Interviewer: What is the target, and where does the binder sit?

Designer: It is PstB 3, a phosphate import ATP-binding protein. The site is mainly β-strands, with neighbouring helices and loops.

Interviewer: The target sequence is: MELRKHVGMVFQKPNPFPMSIYENIAYGPRIHGVTNKKVLDQIVEGSLKAVALWDEVKDRLNKSALALSGGQQQRLCIARTIAIEPEVILMDEPTSALDPISTLKIEELMDTLRENYTVIIVTHNMQQAARISDYTAFFFNGEIIEF

The 72-residue starting minibinder is: RNRPMNYSNADELVEAFDRGEFRRLPEGFVAILTINPADVDDDDEDSPEFLALRAEAIDAMDRIAERILAAR

Here is the predicted structure of the unmutated complex.
Amino acid sequence: MELRKHVGMVFQKPNPFPMSIYENIAYGPRIHGVTNKKVLDQIVEGSLKAVALWDEVKDRLNKSALALSGGQQQRLCIARTIAIEPEVILMDEPTSALDPISTLKIEELMDTLRENYTVIIVTHNMQQAARISDYTAFFFNGEIIEF
Amino acid sequence: RNRPMNYSNADELVEAFDRGEFRRLPEGFVAILTINPADVDDDDEDSPEFLALRAEAIDAMDRIAERILAAR
């Protein structure tokens, strides 16, 4: 068993699959051999709770993920990622397409995710970097800026 | 909290990581790879300069992730 599959990726634009909320999260576990419905139900519930989305969607798990708001879709994408229990999560501008309220929810989620995952984020939002990071690296063209 | 560190390309950051300049946390951590705002014209994400720096940050992110997994 190779450990390379323990990397999750979250993209700037929420990219839920054109499937139900349930199926979005169950997809990865099924590919990795989880076939028991009861175990899949537990993974889906646990993943949605981990991103604070369970109470918002628990009565509509069989409905299309595409009907969710952009902020809900991004949290769903994170739940889909953690459903396979990765060791590292890569995020590419995870909040740049979101409204301020949804951005705050994702930032709060980072505090809980860091307890179990290494999270590496690319962003040009320097105030966000200052709020949530343990390490900050600046890339520049020709000049050094210190903050 | 961390001191900000400045790099002009992914090779420099990855070399710094390999030298142990980042503290290794056995638990998870959050690392932010950000773009120097002096080289970004407002929110112009289409400029060649912004896209080049973004590509370096993404390359560094991928290479650091591989190193973290290989250390297991």

What is our evidence?

Designer: The structures and the effects on binding are all computed, not measured. Each step swaps binder residues in the parent, the best design so far.

Interviewer: A57, in the binder's second helix, touches target V122 and F139. Does A57Y weaken the interaction?

Designer: Yes, it is predicted to weaken greatly. No reliable bound arrangement emerges, probably because tyrosine cannot fit alanine's space.

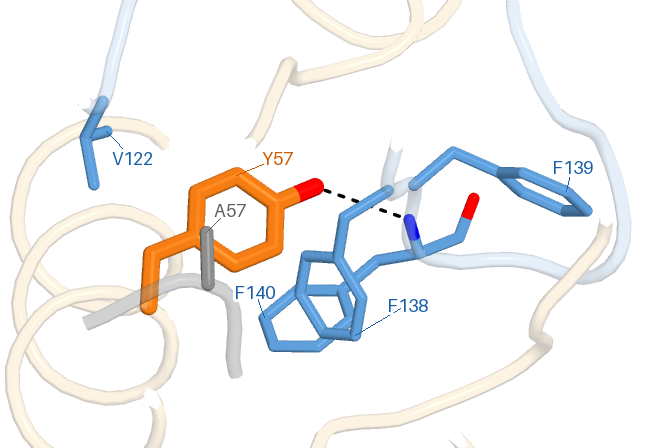
A57Y near target V122 and F139, with the old side chain gray, the new one orange and target residues blue throughout the close-ups. Dashes in these pictures mark polar contacts in a single prediction; only those that persist from model to model count as bonds in the text.

Interviewer: Helical L13 meets target A137 and F139; V30, in the second strand, meets target R114 and S133. How does L13Y with V30I look?

Designer: Poor; predicted binding deteriorates. Y13 keeps its partners and I30 adds target M110 and V119. Either larger residue might cause crowding.

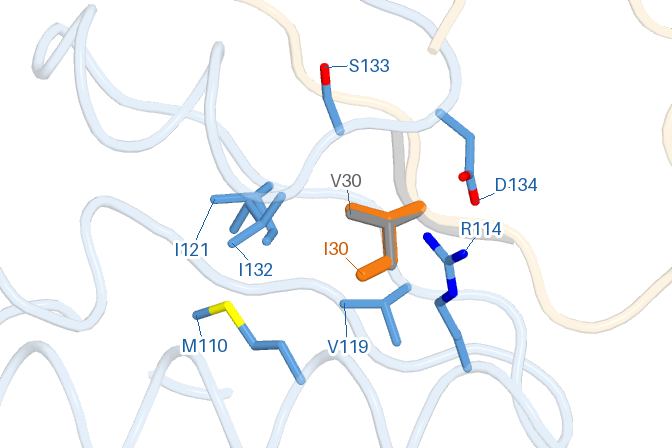
V30I near target M110, R114, V119 and S133.

Interviewer: Terminal R72 forms a salt bridge with target E87. Is binding diminished with R72Y?

Designer: No, it is undiminished in the model. Tyrosine still leans on that glutamate, so the charge pairing seems dispensable. The parent stays.

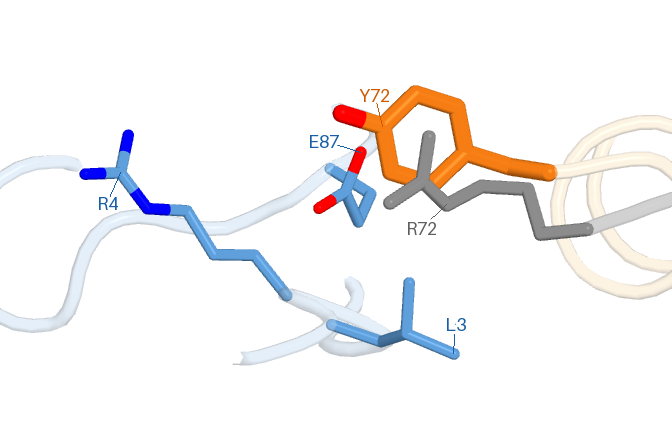
R72Y near target E87.

Interviewer: T34, in the second strand, touches target F138 and hydrogen-bonds to the backbone of target T123. How does T34A alter recognition?

Designer: Predicted recognition improves, making this the parent. Alanine adds target M126, and binder I35 gains a backbone bond to target T123. A smaller side chain may let the strands settle together.

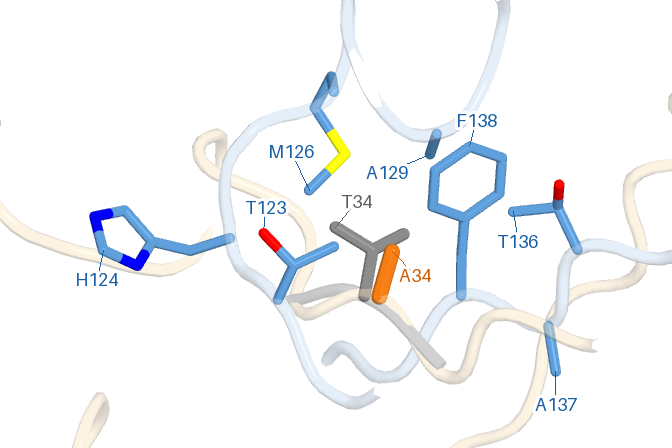
T34A near target T123, M126 and F138.

Interviewer: N6, in the first strand, contacts target F140 and I144; loop residue N9 grazes target F139. What's the outcome of N6Q with N9P?

Designer: A large predicted reduction, with no dependable placement of the binder. Proline could distort the loop, but the effects aren't separable.

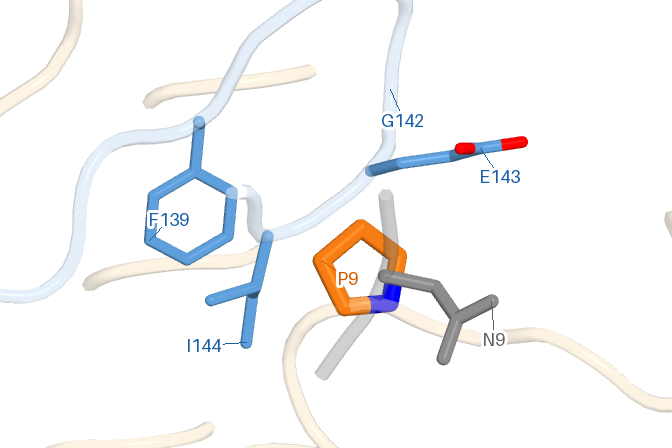
N9P near target F139 and G142.

Interviewer: I32, in the second strand, rests against target I121, A129, I132 and S133. Does I32T retain less affinity than the parent?

Designer: No, it is predicted to hold more, and becomes the parent. Threonine keeps those contacts and hydrogen-bonds to target S133 and T136, apparently suiting a partly polar pocket.

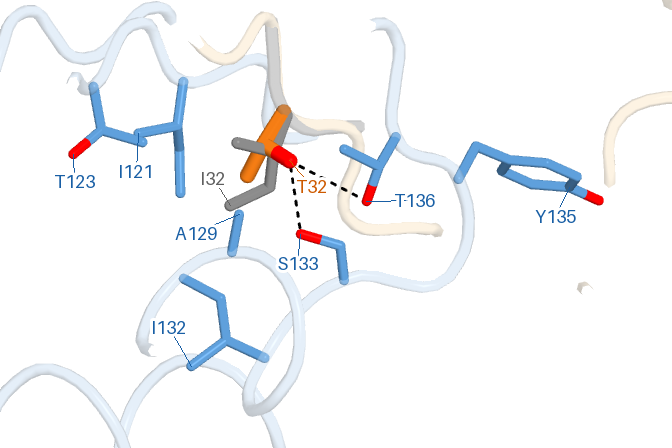
I32T near target I121, A129, S133 and T136.

Interviewer: V30 now touches target R114, V119, I132 and S133. Does V30A weaken the interaction?

Designer: Yes, the modelled interaction weakens. The backbone bonds survive, but alanine loses target V119 and I132, probably underfilling the space.

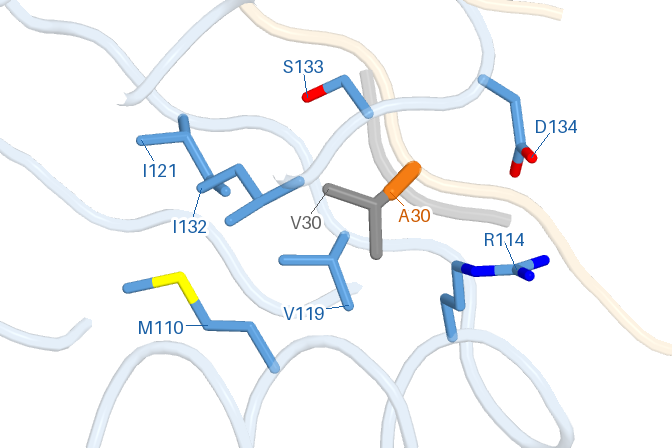
V30A near target R114, V119 and I132.

Interviewer: A10, in the first helix, only brushes target F139. How does A10F look?

Designer: Very poor; predicted binding falls sharply. The ring reaches target F139, but binder Y7 loses its backbone bonds to target F138 and F140. The bulk may pry that strand away.

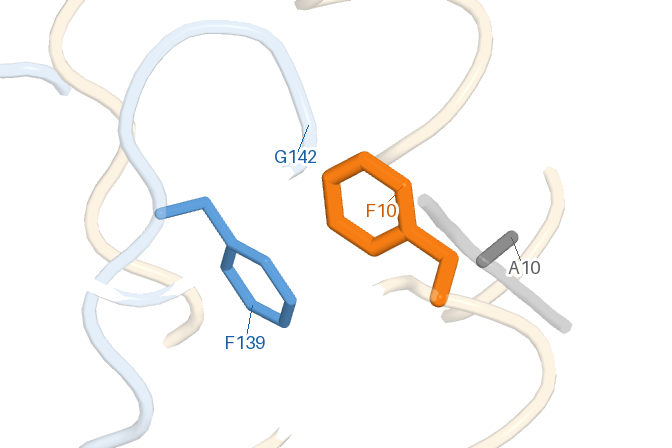
A10F near target F139 and G142.

Interviewer: In the second helix, L53 meets target F139, F140 and N141, while L69 meets target K5, V7, E87 and V88. Is binding diminished by L53K with L69M?

Designer: Yes, the prediction has it diminished. Lysine hydrogen-bonds to target F140's backbone and N141 but loses F139; methionine trades target V88 for H6. Either hydrophobic loss could be responsible.

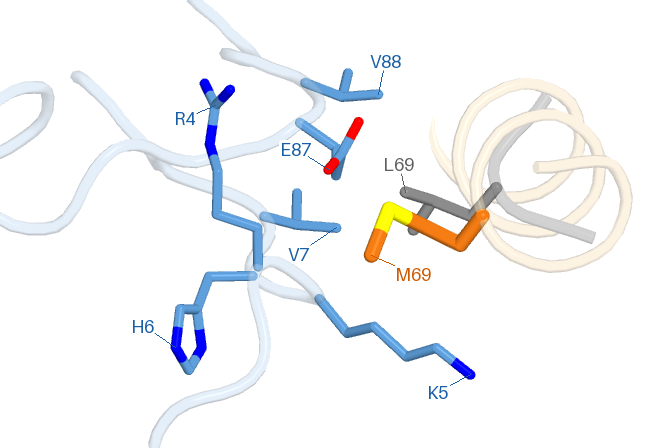
L69M near target H6, V7 and V88.

Interviewer: A65, on that same helix, sits against target L90. How does A65K alter recognition?

Designer: Computed recognition worsens. Lysine adds target V7, but binder L69 loses target V88. A long, charged side chain probably suits this oily patch poorly.

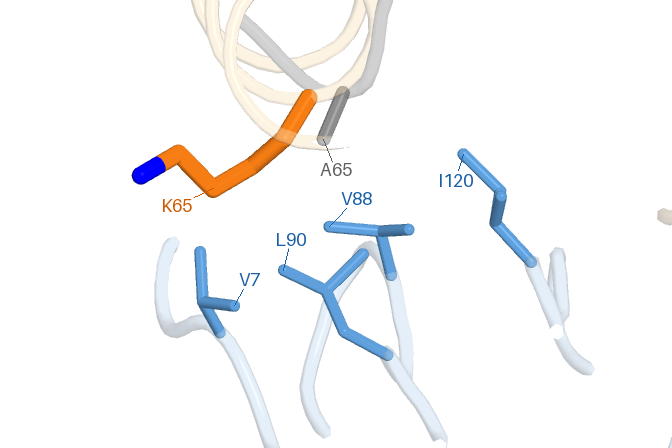
A65K near target V7, V88 and L90.

Interviewer: T32 hydrogen-bonds to target S133 and T136; loop residue D43 has no consistent partner. What's the outcome of T32D with D43Y?

Designer: A large predicted reduction. Aspartate loses target I132 and the T136 bond, while tyrosine reaches target H124. Burying a charge is a plausible cost, though tyrosine may contribute.

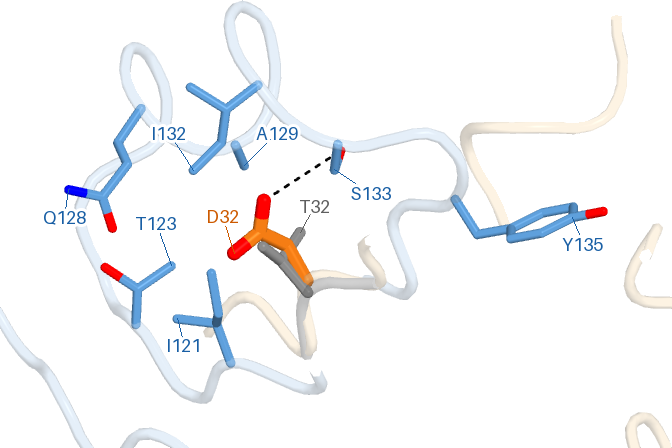
T32D near target I121, A129, I132 and S133.

Interviewer: Loop residue G28 skims target R114, Y117 and T118. Does G28S retain less affinity?

Designer: No, predicted affinity is about the same, so the parent stays. Serine bonds to the backbone of target R114 and E115, but binder T32 loses packing, perhaps offsetting that.

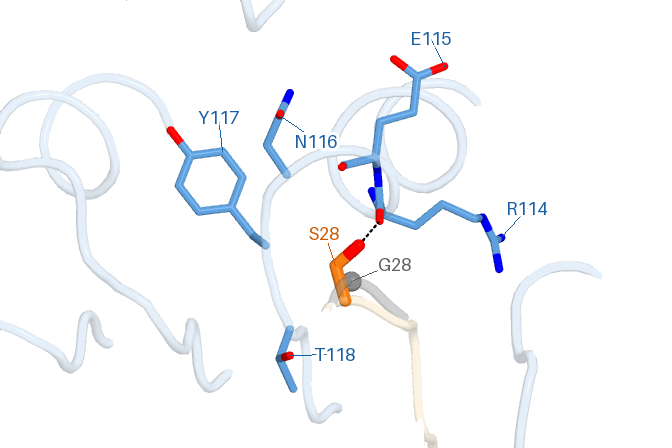
G28S near target R114, E115 and Y117.

Interviewer: Back to N6, beside target F140 and I144. Does N6H weaken the interaction?

Designer: No, the modelled interaction is essentially unaffected, and N6 stays. Histidine trades target I144 for F138, seemingly an even exchange.

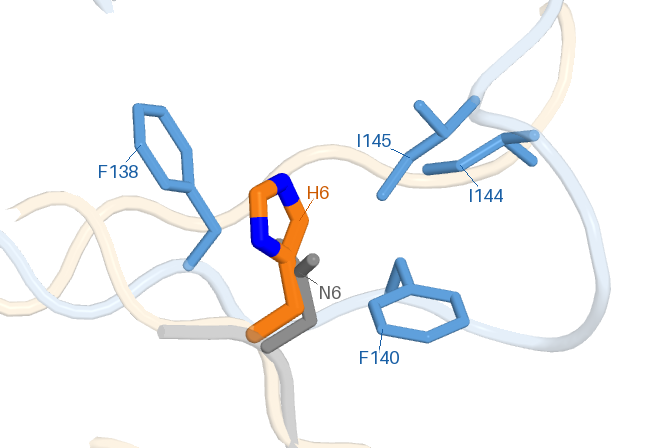
N6H near target F138, F140 and I144.

Interviewer: A31, in the second strand, makes backbone bonds with target V119 and I121. How does A31T look?

Designer: Poor; predicted binding deteriorates. Threonine keeps both bonds and adds target Y135. The contacts don't explain the decline.

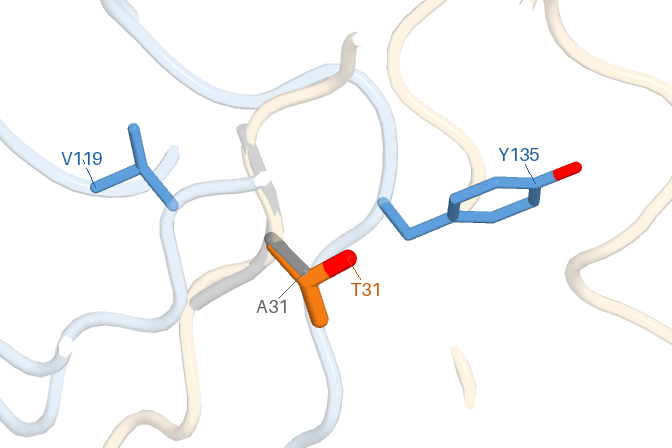
A31T near target V119 and Y135.

Interviewer: F29, on that strand, lies against target T118, D134 and Y135. Is binding diminished with F29Y?

Designer: Yes, computed binding is diminished. Tyrosine keeps the same partners, but binder L25 loses target Y135 and binder E27 loses target T118. The hydroxyl may disturb that neighbouring loop.

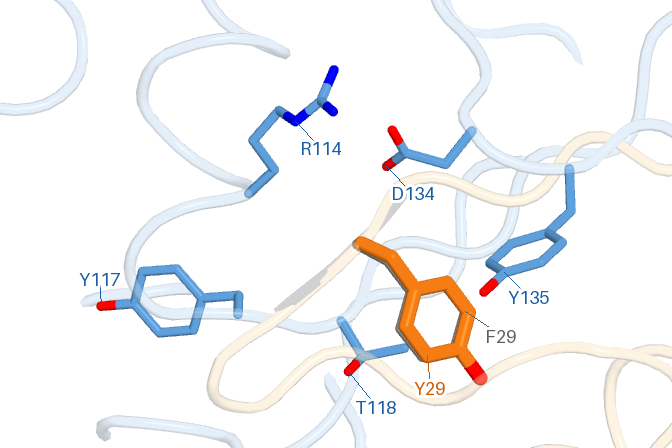
F29Y near target T118, D134 and Y135.

Interviewer: Loop residue S8 hardly reaches target F140. How does S8H alter recognition?

Designer: Predicted recognition is about the same, so S8 stays. Histidine settles against target F140, but this contact seems peripheral.

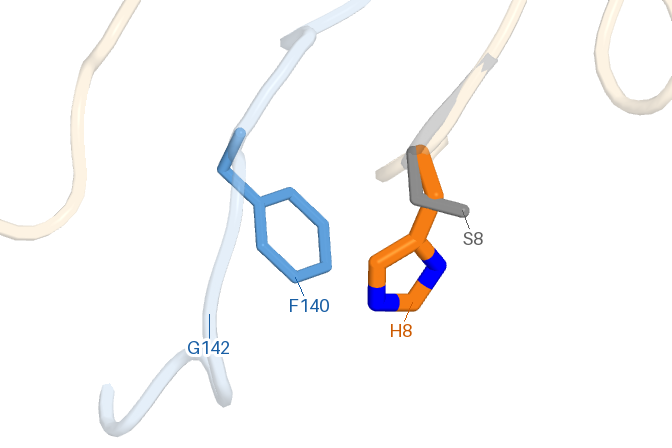
S8H near target F140 and G142.

Interviewer: N9 grazes target F139; I35, in the second strand, touches target V122 and H124. What's the outcome of N9Y with I35Y?

Designer: A predicted reduction. Y9 meets target F139 and Y35 hydrogen-bonds to target E93 and H124, yet the binder's first strand loses contacts, including M5's backbone bond to target F138. Either ring might displace it.

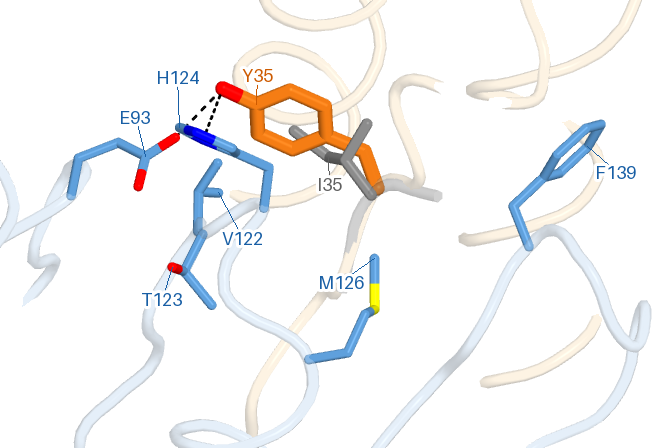
I35Y near target E93, V122 and H124.

Interviewer: Loop residue F22 has no lasting contact in the parent; F29 lies against target T118, D134 and Y135. Does F22M with F29G retain less affinity?

Designer: No, it is predicted to hold more, and becomes the parent. Methionine meets target Y135, glycine adds a backbone bond to target R114, and binder R24 and L25 gain backbone bonds to target Y135 and T118, respectively. Shedding the rings may let the loop approach, though neither swap alone can be credited.

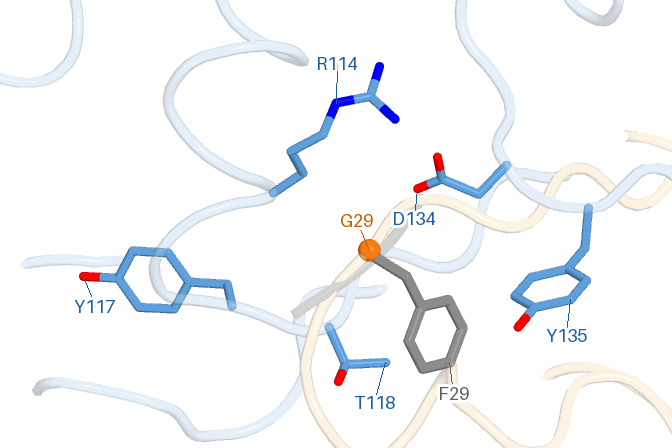
F29G near target R114, T118 and Y135.

Interviewer: Which design is best overall?

Designer: The one carrying F22M, F29G, I32T and T34A. Its interface is confidently modelled, and its predicted binding is far better than the start's.

Its sequence is: RNRPMNYSNADELVEAFDRGEMRRLPEGGVATLAINPADVDDDDEDSPEFLALRAEAIDAMDRIAERILAAR

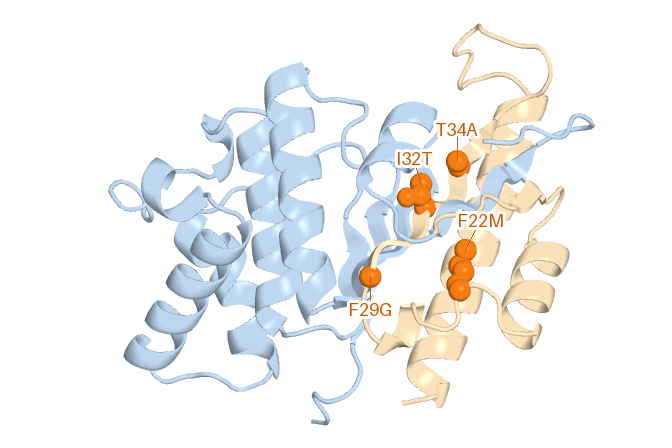
The final complex, with the target pale blue, the binder pale orange and side chains differing from the start as orange spheres.

Interviewer: So what does this target want from a binder?

Designer: The predictions favor backbone pairing. Binder residues 29 to 36 run between the target strands containing V119 to T123 and Y135 to F139, while binder M5 and Y7 pair with the latter strand's other edge.

In the binder's central strand, they favor valine at 30, alanine at 31 and 34, and small, uncharged, polar threonine at 32. Glycine at 29 does well together with methionine at 22. The second helix covers the target's hydrophobic face with L53, M61 and L69, and alanine suits the apparently tight spots at 57 and 65. Binder positions 6, 8, 28 and 72 tolerate the single swaps tried.

The predictions argue against aromatic bulk at binder positions 10 and 57, lysine at 65 and, less certainly, charge at 32 or 53 and proline at 9. Extra contacts alone are not enough, particularly when they cost strand pairing.